The target is a Nudix hydrolase domain-containing protein from Ahrensia.

Target sequence: MRKPTLKPQVAVSIAARNADNGAFLLVKRGRAPSKGKWAFAGGRVEFGETLVDAAIRELHEETGLVASNVTFFAPVEIINNDAGADYHYILCVHTGTARGTPIAGDDAADVRWVALEDFDDFDVTDSTLDFAQRIARRDQSSNCD

Starting minibinder: MRRVEEYRNGRRYIYRYDSPDVEEIYVLPIERGEAVLVIKYRDGRAEVRVVPQSEVERIVNEF

A model of the two together, with the target as the first chain:
Amino acid sequence: MRKPTLKPQVAVSIAARNADNGAFLLVKRGRAPSKGKWAFAGGRVEFGETLVDAAIRELHEETGLVASNVTFFAPVEIINNDAGADYHYILCVHTGTARGTPIAGDDAADVRWVALEDFDDFDVTDSTLDFAQRIARRDQSSNCD
Amino acid sequence: MRRVEEYRNGRRYIYRYDSPDVEEIYVLPIERGEAVLVIKYRDGRAEVRVVPQSEVERIVNEF
């Protein structure tokens, strides 16, 4: 039996910031990879879907919220060589704005607004922390410059 | 008209200060002589293409 083609898969994520207080919307992962850790909402891009549309759809599916001002921030590779799981994602990280009370979708274990200074209280993935810091720095720079 | 390139962690980042529409292009070589291009537009959109590695320079220059 032939294995599927071993090519990177395109995925999106979205660092949605609360329009009222600037907190990041984090989702507790309900399954591998990183089950039980907190990350931005996201998932695979579906055939025929733009990256921005995928980011909006995934946020809505996982949290019930509708993102606005969705823009692409930067790509990152997510490569997992753990036994029993082989994946290579080109993760296209987006930013956006949302508001309201999120409701965890069927696949998410939990969802919360988390201020960057409170990330230490959550088991956040390293890439999520890195991007949150970079995005917050960008947003503050546009105000200070 | 000039562009600026960086090479970090096996990836090329092409900054298009000279383009009204495109902000940057990210080039990732992949298996079987192909590359993934991620094109970041100034209006906040992105586009992903899979192209032959031999076509990368021509395609990048079209933006």
């Amino acid at each position: 039996m032939r294995k599927p083609t071993l090519k990177p898969q395109v995925a999106v994520s979205i660092a949605a910031r609360n329009a009222d207080n600037g907190a990041f919307l984090l989702v507790k992962r309900g399954r591998a990879p990183s089950k039980g850790k907190w990350a931005f909402a996201g998932g695979r891009v579906e055939f025929g879907e733009t990256l921005v549309d995928a980011a909006i759809r995934e946020l809505h599916e996982e949290t019930g919220l509708v993102a606005s001002n969705v823009t692409f921030f930067a790509p990152v590779e997510i490569i997992n060589n753990d036994a029993g799981a082989d994946y290579h994602y080109i993760l296209c990280v987006h930013t956006g704005t949302a508001r309201g009370t999120p409701i965890a979708g069927d696949d998410a274990a939990d969802v919360r607004w988390v201020a960057l200074e409170d990330f230490d209280d959550f088991d956040v993935t390293d890439s999520t922390l890195d991007f949150a810091q970079r995005i917050a720095r960008r947003d503050q720079s546009s105000n200070c410059d | 008209m000039r562009r600026v390139e960086e090479y970090r962690n096996g990836r090329r980042y092409i900054y298009r200060y000279d383009s009204p529409d495109v902000e940057e292009i990210y080039v990732l070589p992949i298996e079987r002589g192909e590359a993934v291009l991620v094109i970041k537009y100034r209006d906040g959109r992105a586009e992903v293409r899979v192209v032959p590695q031999s076509e990368v320079e021509r395609i990048v220059n079209e933006f």

The structures and effects described here come from computation and remain unverified by measurement.

We begin with E31L/K40Y/G44V/V48Y, which, placed in the starting design, shifts predicted binding unfavorably. These replacements put hydrophobic or aromatic side chains on the binder's third, fourth and fifth strands. Neither design settles into a reliable position on the target, so contacts cannot explain the loss. The start remains our incumbent, the best design so far.

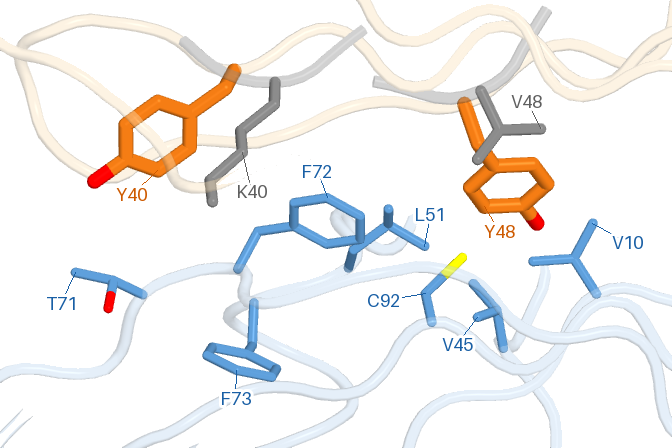
K40Y and V48Y near the target's Val10, Leu51 and Phe72, with old side chains gray, new ones orange and target residues blue. In every panel, a dashed line is a polar contact in that particular model; a bond that most other predictions lack is treated as absent in the text.

Next we model R11Q/Y26M/V36P/K40D, and it appears to impair binding. Proline at binder position 36 removes a backbone hydrogen-bond donor from the fourth strand and could disturb the sheet, but with four changes and no dependable pose, that is only a guess.

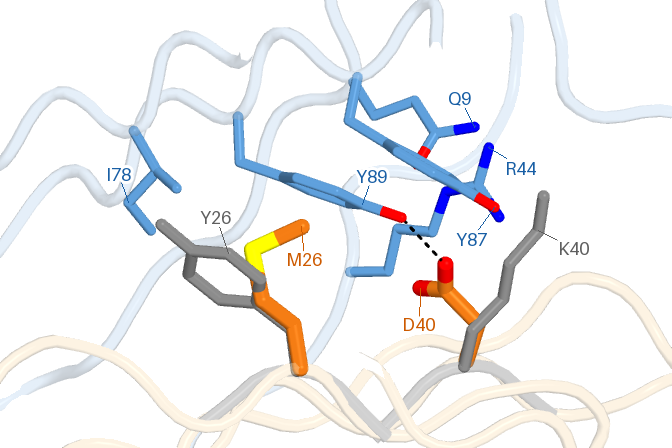
Y26M and K40D, with the old binder laid onto the new pose, near the target's Arg44, Tyr87 and Tyr89.

When Y26Q alone is introduced into the incumbent, predicted binding is weakened. An aromatic ring on the binder's third strand gives way to a polar amide, and the placement stays uncertain.

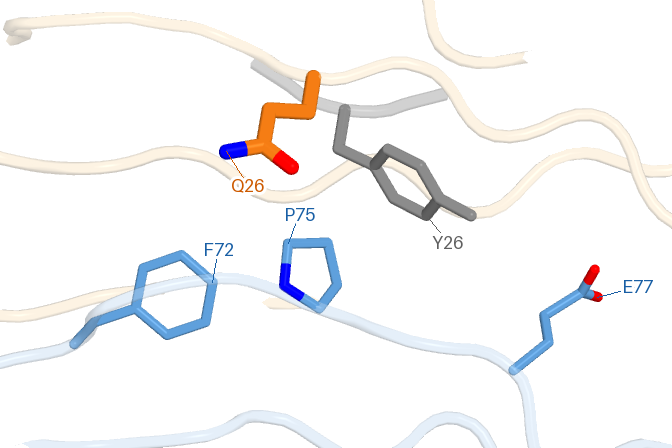
Y26Q with the target's Phe72, Pro75 and Glu77.

In the presence of Y26E, modeled binding appears diminished. Again we have no trustworthy contacts to read, though the two variants together suggest that this position prefers a ring to a flexible polar side chain.

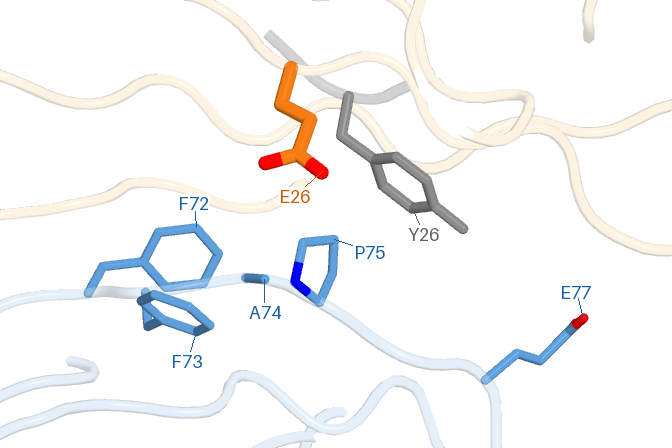
Y26E with the target's Phe72, Pro75 and Glu77.

L28F, placed in the incumbent, shifts predicted binding strongly in our favor. Where the Leu28 design had no defined pose, we now have an interface: Phe28, on the binder's third strand, rests against the target's Pro75, Glu77 and Ile90, all in strands. A broad, flat ring suits proline and isoleucine, and the extra nonpolar surface plausibly helps the binder settle here. This variant becomes the incumbent.

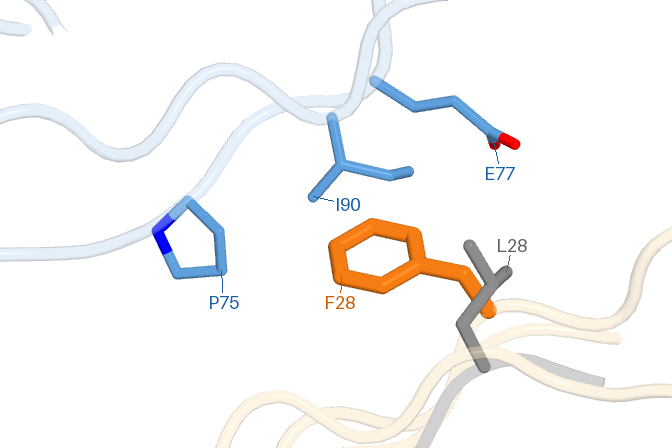
L28F with the target's Pro75, Glu77 and Ile90.

Now we model A46N, and it appears to impair binding severely. Ala46, on the binder's fifth strand, lies against the target's Phe72, and with asparagine the defined pose is lost. I infer a snug spot that accepts a methyl group but not a larger, polar amide.

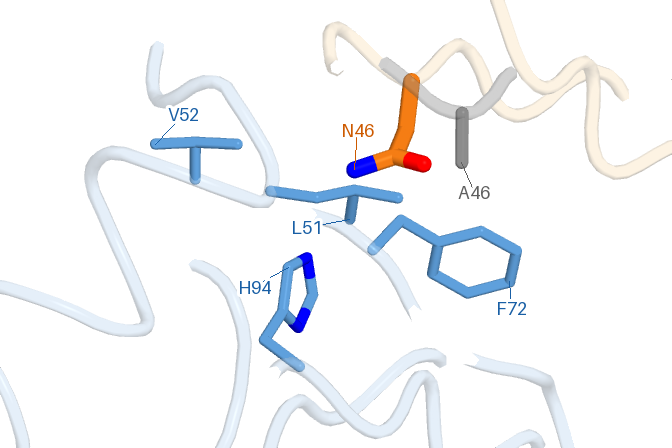
A46N with the target's Leu51, Val52, Phe72 and His94.

When R12Q/I30L/K40R/A46R is introduced, predicted binding is greatly weakened. In the incumbent, Arg12 grazes the target's Glu77, and Ile30 touches the target's Pro8. The binder's Lys40 and Ala46 both lean on target Phe72, with Lys40 also hydrogen bonding to the backbone of target Phe73. The variant has no reliable pose. A long, charged arginine at 46 is a natural suspect, but we cannot separate it from the other replacements.

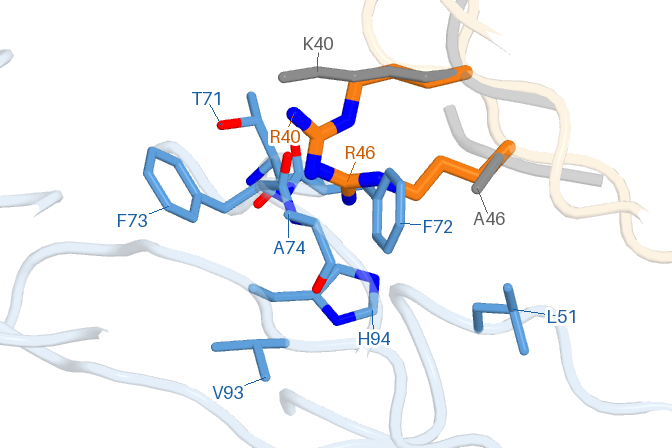
A46R and K40R, laid onto the earlier design's pose, near the target's Leu51, Phe72 and Phe73.

With E6R/R12F/R32N/V38L, modeled binding appears diminished. Leu38, on the binder's fourth strand, keeps valine's contacts with the target's Phe72 and Pro75 and reaches Cys92 as well. The binder's Tyr26 gains contact with target Phe72, and its Val48 with target Leu51. Binder position 12 still only brushes target Glu77, position 32 loses a faint touch on target Leu6, and position 6 makes no lasting contact either way. The contacts don't explain this loss, and they remind us that touching more of the target need not help.

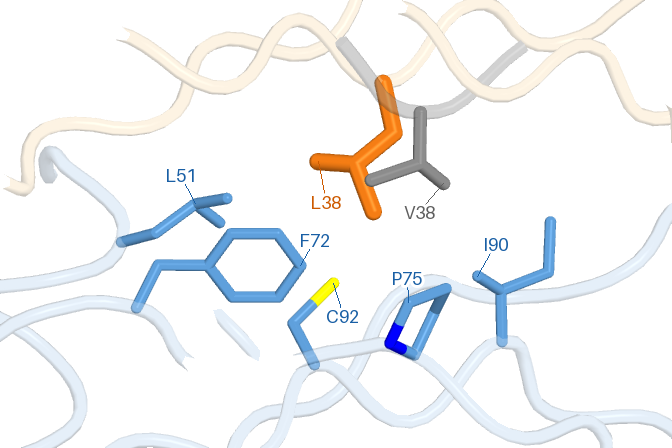
V38L with the target's Phe72, Pro75 and Cys92.

A46Y, placed in the incumbent, shifts predicted binding sharply for the worse. You might expect a ring to pair well with the target's Phe72, yet alanine's contact there is lost along with any clear pose. Amide, charged and aromatic side chains have now all fared badly here, the charged one in company. All are larger than alanine, so limited room is the simplest inference.

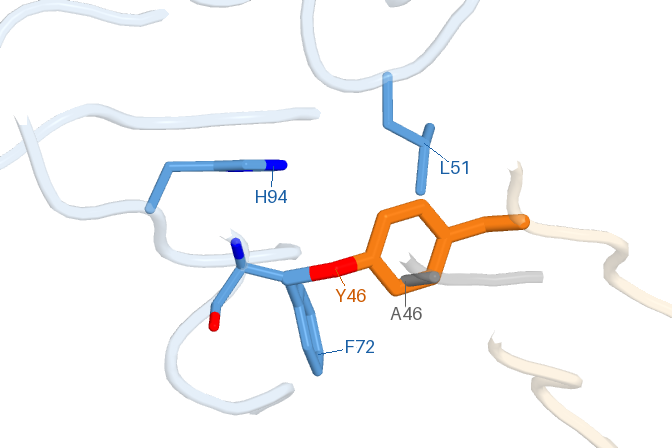
A46Y with the target's Leu51, Phe72 and His94.

What we model next is R12M, and it appears to enhance binding. Arg12, on the binder's second strand, only skims the target's Glu77, and methionine makes no persistent contact at all. The contacts therefore leave the gain unexplained, although a neutral side chain might suit the binder's own sheet better. We carry Met12 forward alongside Phe28.

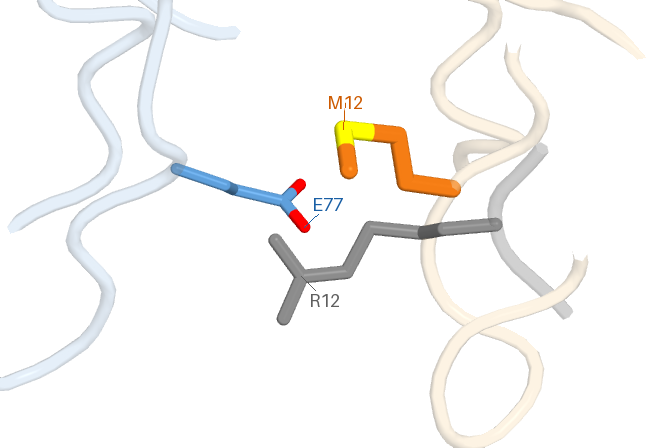
R12M with the target's Glu77.

When Y26F is introduced into this new incumbent, predicted binding is essentially unchanged. The binder's Tyr26 sits against the target's Pro75, and phenylalanine keeps that contact while adding target Ala74. The ring seems to do the work, with little help from the hydroxyl. We keep tyrosine.

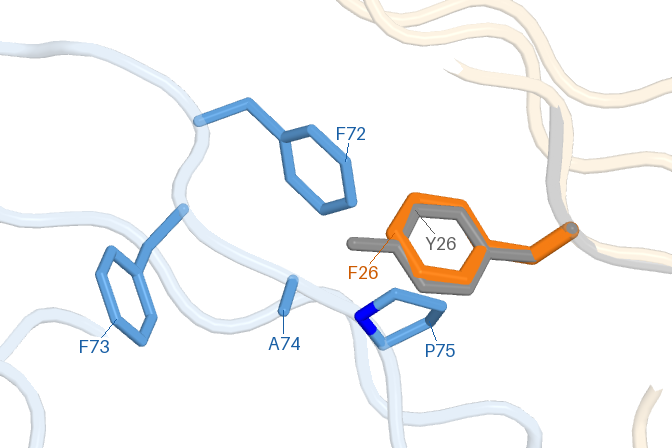
Y26F with the target's Phe72, Ala74 and Pro75.

In the presence of R32M, modeled binding appears unaffected. Arg32 lies in a binder loop and just reaches the target's Lys3, while methionine has no steady partner. Such a marginal contact seems to count for little, and the incumbent stays.

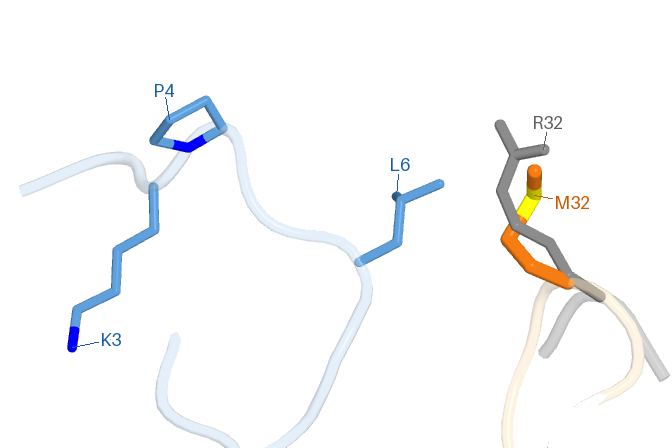
R32M with the target's Lys3, Pro4 and Leu6.

R11I/Y26L/R32L/E34D, placed in the incumbent, shifts predicted binding far in the unfavorable direction. Beforehand, the binder's Arg11 lightly touches target Glu77 and Ile79, its Tyr26 rests on Pro75, its Arg32 grazes Lys3, and its Glu34 forms a salt bridge with Lys7. Afterward, no dependable pose remains. Aspartate keeps the charge but may be too short for that bridge, leucine lacks the ring at 26, and isoleucine removes a positive charge near target Glu77. Any of these could contribute.

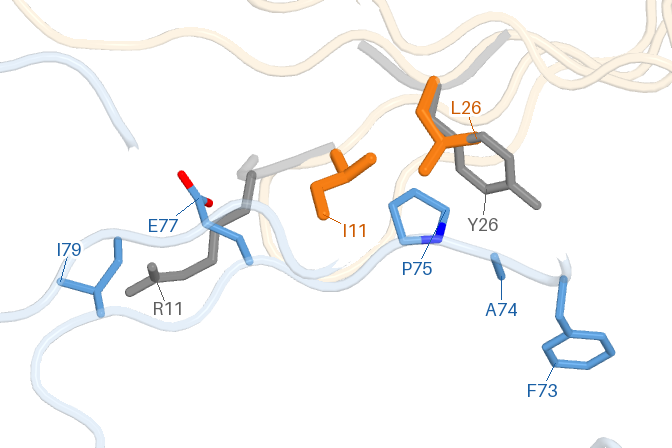
R11I and Y26L, laid onto the earlier design's pose, near the target's Pro75, Glu77 and Ile79.

Now we model the reversal F28L, and it appears to leave binding about where it was. The binder's Leu28 holds on to the target's Glu77 and Ile90 but gives up Pro75, which the binder's Met12 now contacts. So the ring that mattered so much alongside Arg12 is dispensable alongside Met12, perhaps because methionine can cover the proline in its place. The incumbent retains Phe28.

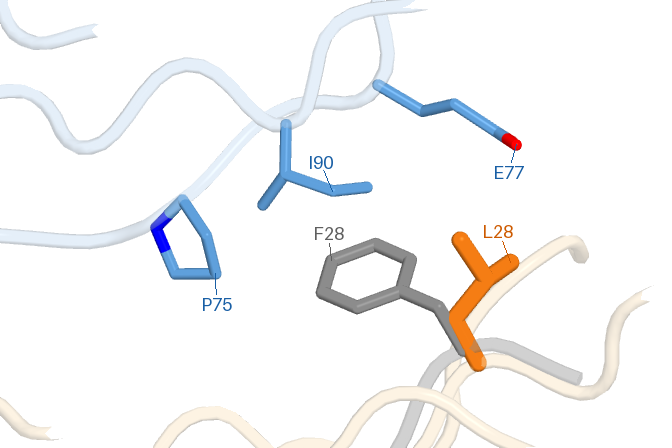
F28L with the target's Pro75, Glu77 and Ile90.

When M1G/R3P/R32E/E62S is introduced, predicted binding is improved. Binder positions 1 and 3, in the opening loop, and 62, in the helix, have no stable target contact before or after, and position 32 loses its slight touch on target Lys3. Glutamate there might be more comfortable than arginine near the target's positively charged N-terminus, but the contacts do not account for the gain, and no single replacement can claim it. All four pass into the incumbent.

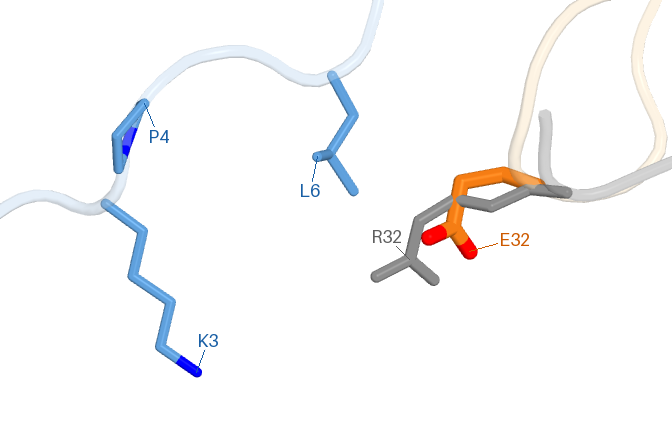
R32E with the target's Lys3, Pro4 and Leu6.

With Y26F in this updated background, modeled binding appears unaffected. As before, phenylalanine preserves the contact with target Pro75 and adds Ala74 without a clear benefit, so the binder keeps Tyr26.

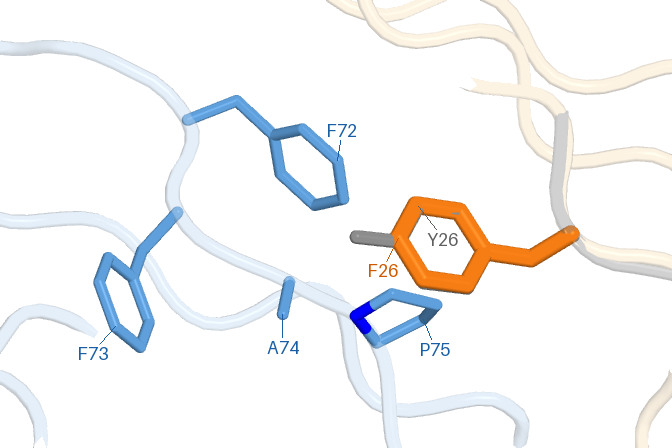
Y26F with the target's Phe73, Ala74 and Pro75.

That leaves M1G/R3P/R12M/L28F/R32E/E62S as the best design overall, with a well-defined modeled interface and far better predicted binding than the start.

Final sequence: GRPVEEYRNGRMYIYRYDSPDVEEIYVFPIEEGEAVLVIKYRDGRAEVRVVPQSEVERIVNSF

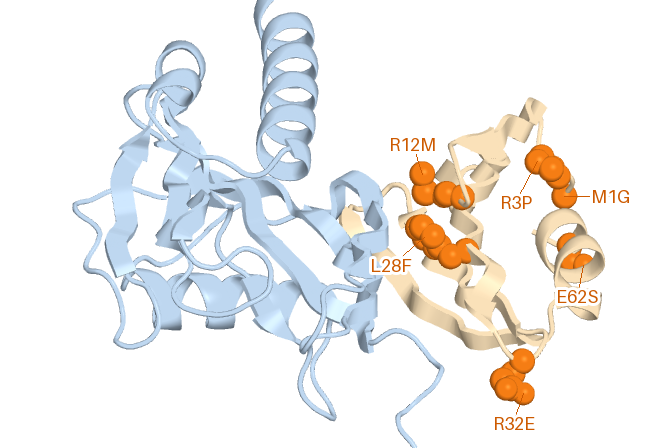
The whole final complex, with the target pale blue, the binder pale orange and side chains that differ from the start as orange spheres.

So what does this target want? The predictions favor a binder sheet that covers the largely nonpolar patch around the target's Phe72, Pro75 and Ile90. Binder position 26 does well with tyrosine or phenylalanine against Pro75. Position 28 favors phenylalanine against Pro75, Glu77 and Ile90, though leucine serves when position 12 is methionine. Position 46, facing Phe72, favors a side chain as small as alanine.

Around these, the binder's Val36 meets target Ile90, Val38 meets Phe72 and Pro75, Ile30 meets Pro8, and Val48 meets Val10. The binder's Lys40 lies on target Phe72 and hydrogen bonds to the Phe73 backbone, while its Gly44 makes a backbone-to-backbone hydrogen bond with Phe72. Salt bridges join binder Arg11 to target Glu77 and binder Glu34 to target Lys7. None of these supporting residues is varied alone, so their individual importance is uncertain.

The predictions argue against enlarging position 46, against glutamine or glutamate at 26, and against assuming that extra contacts mean tighter binding.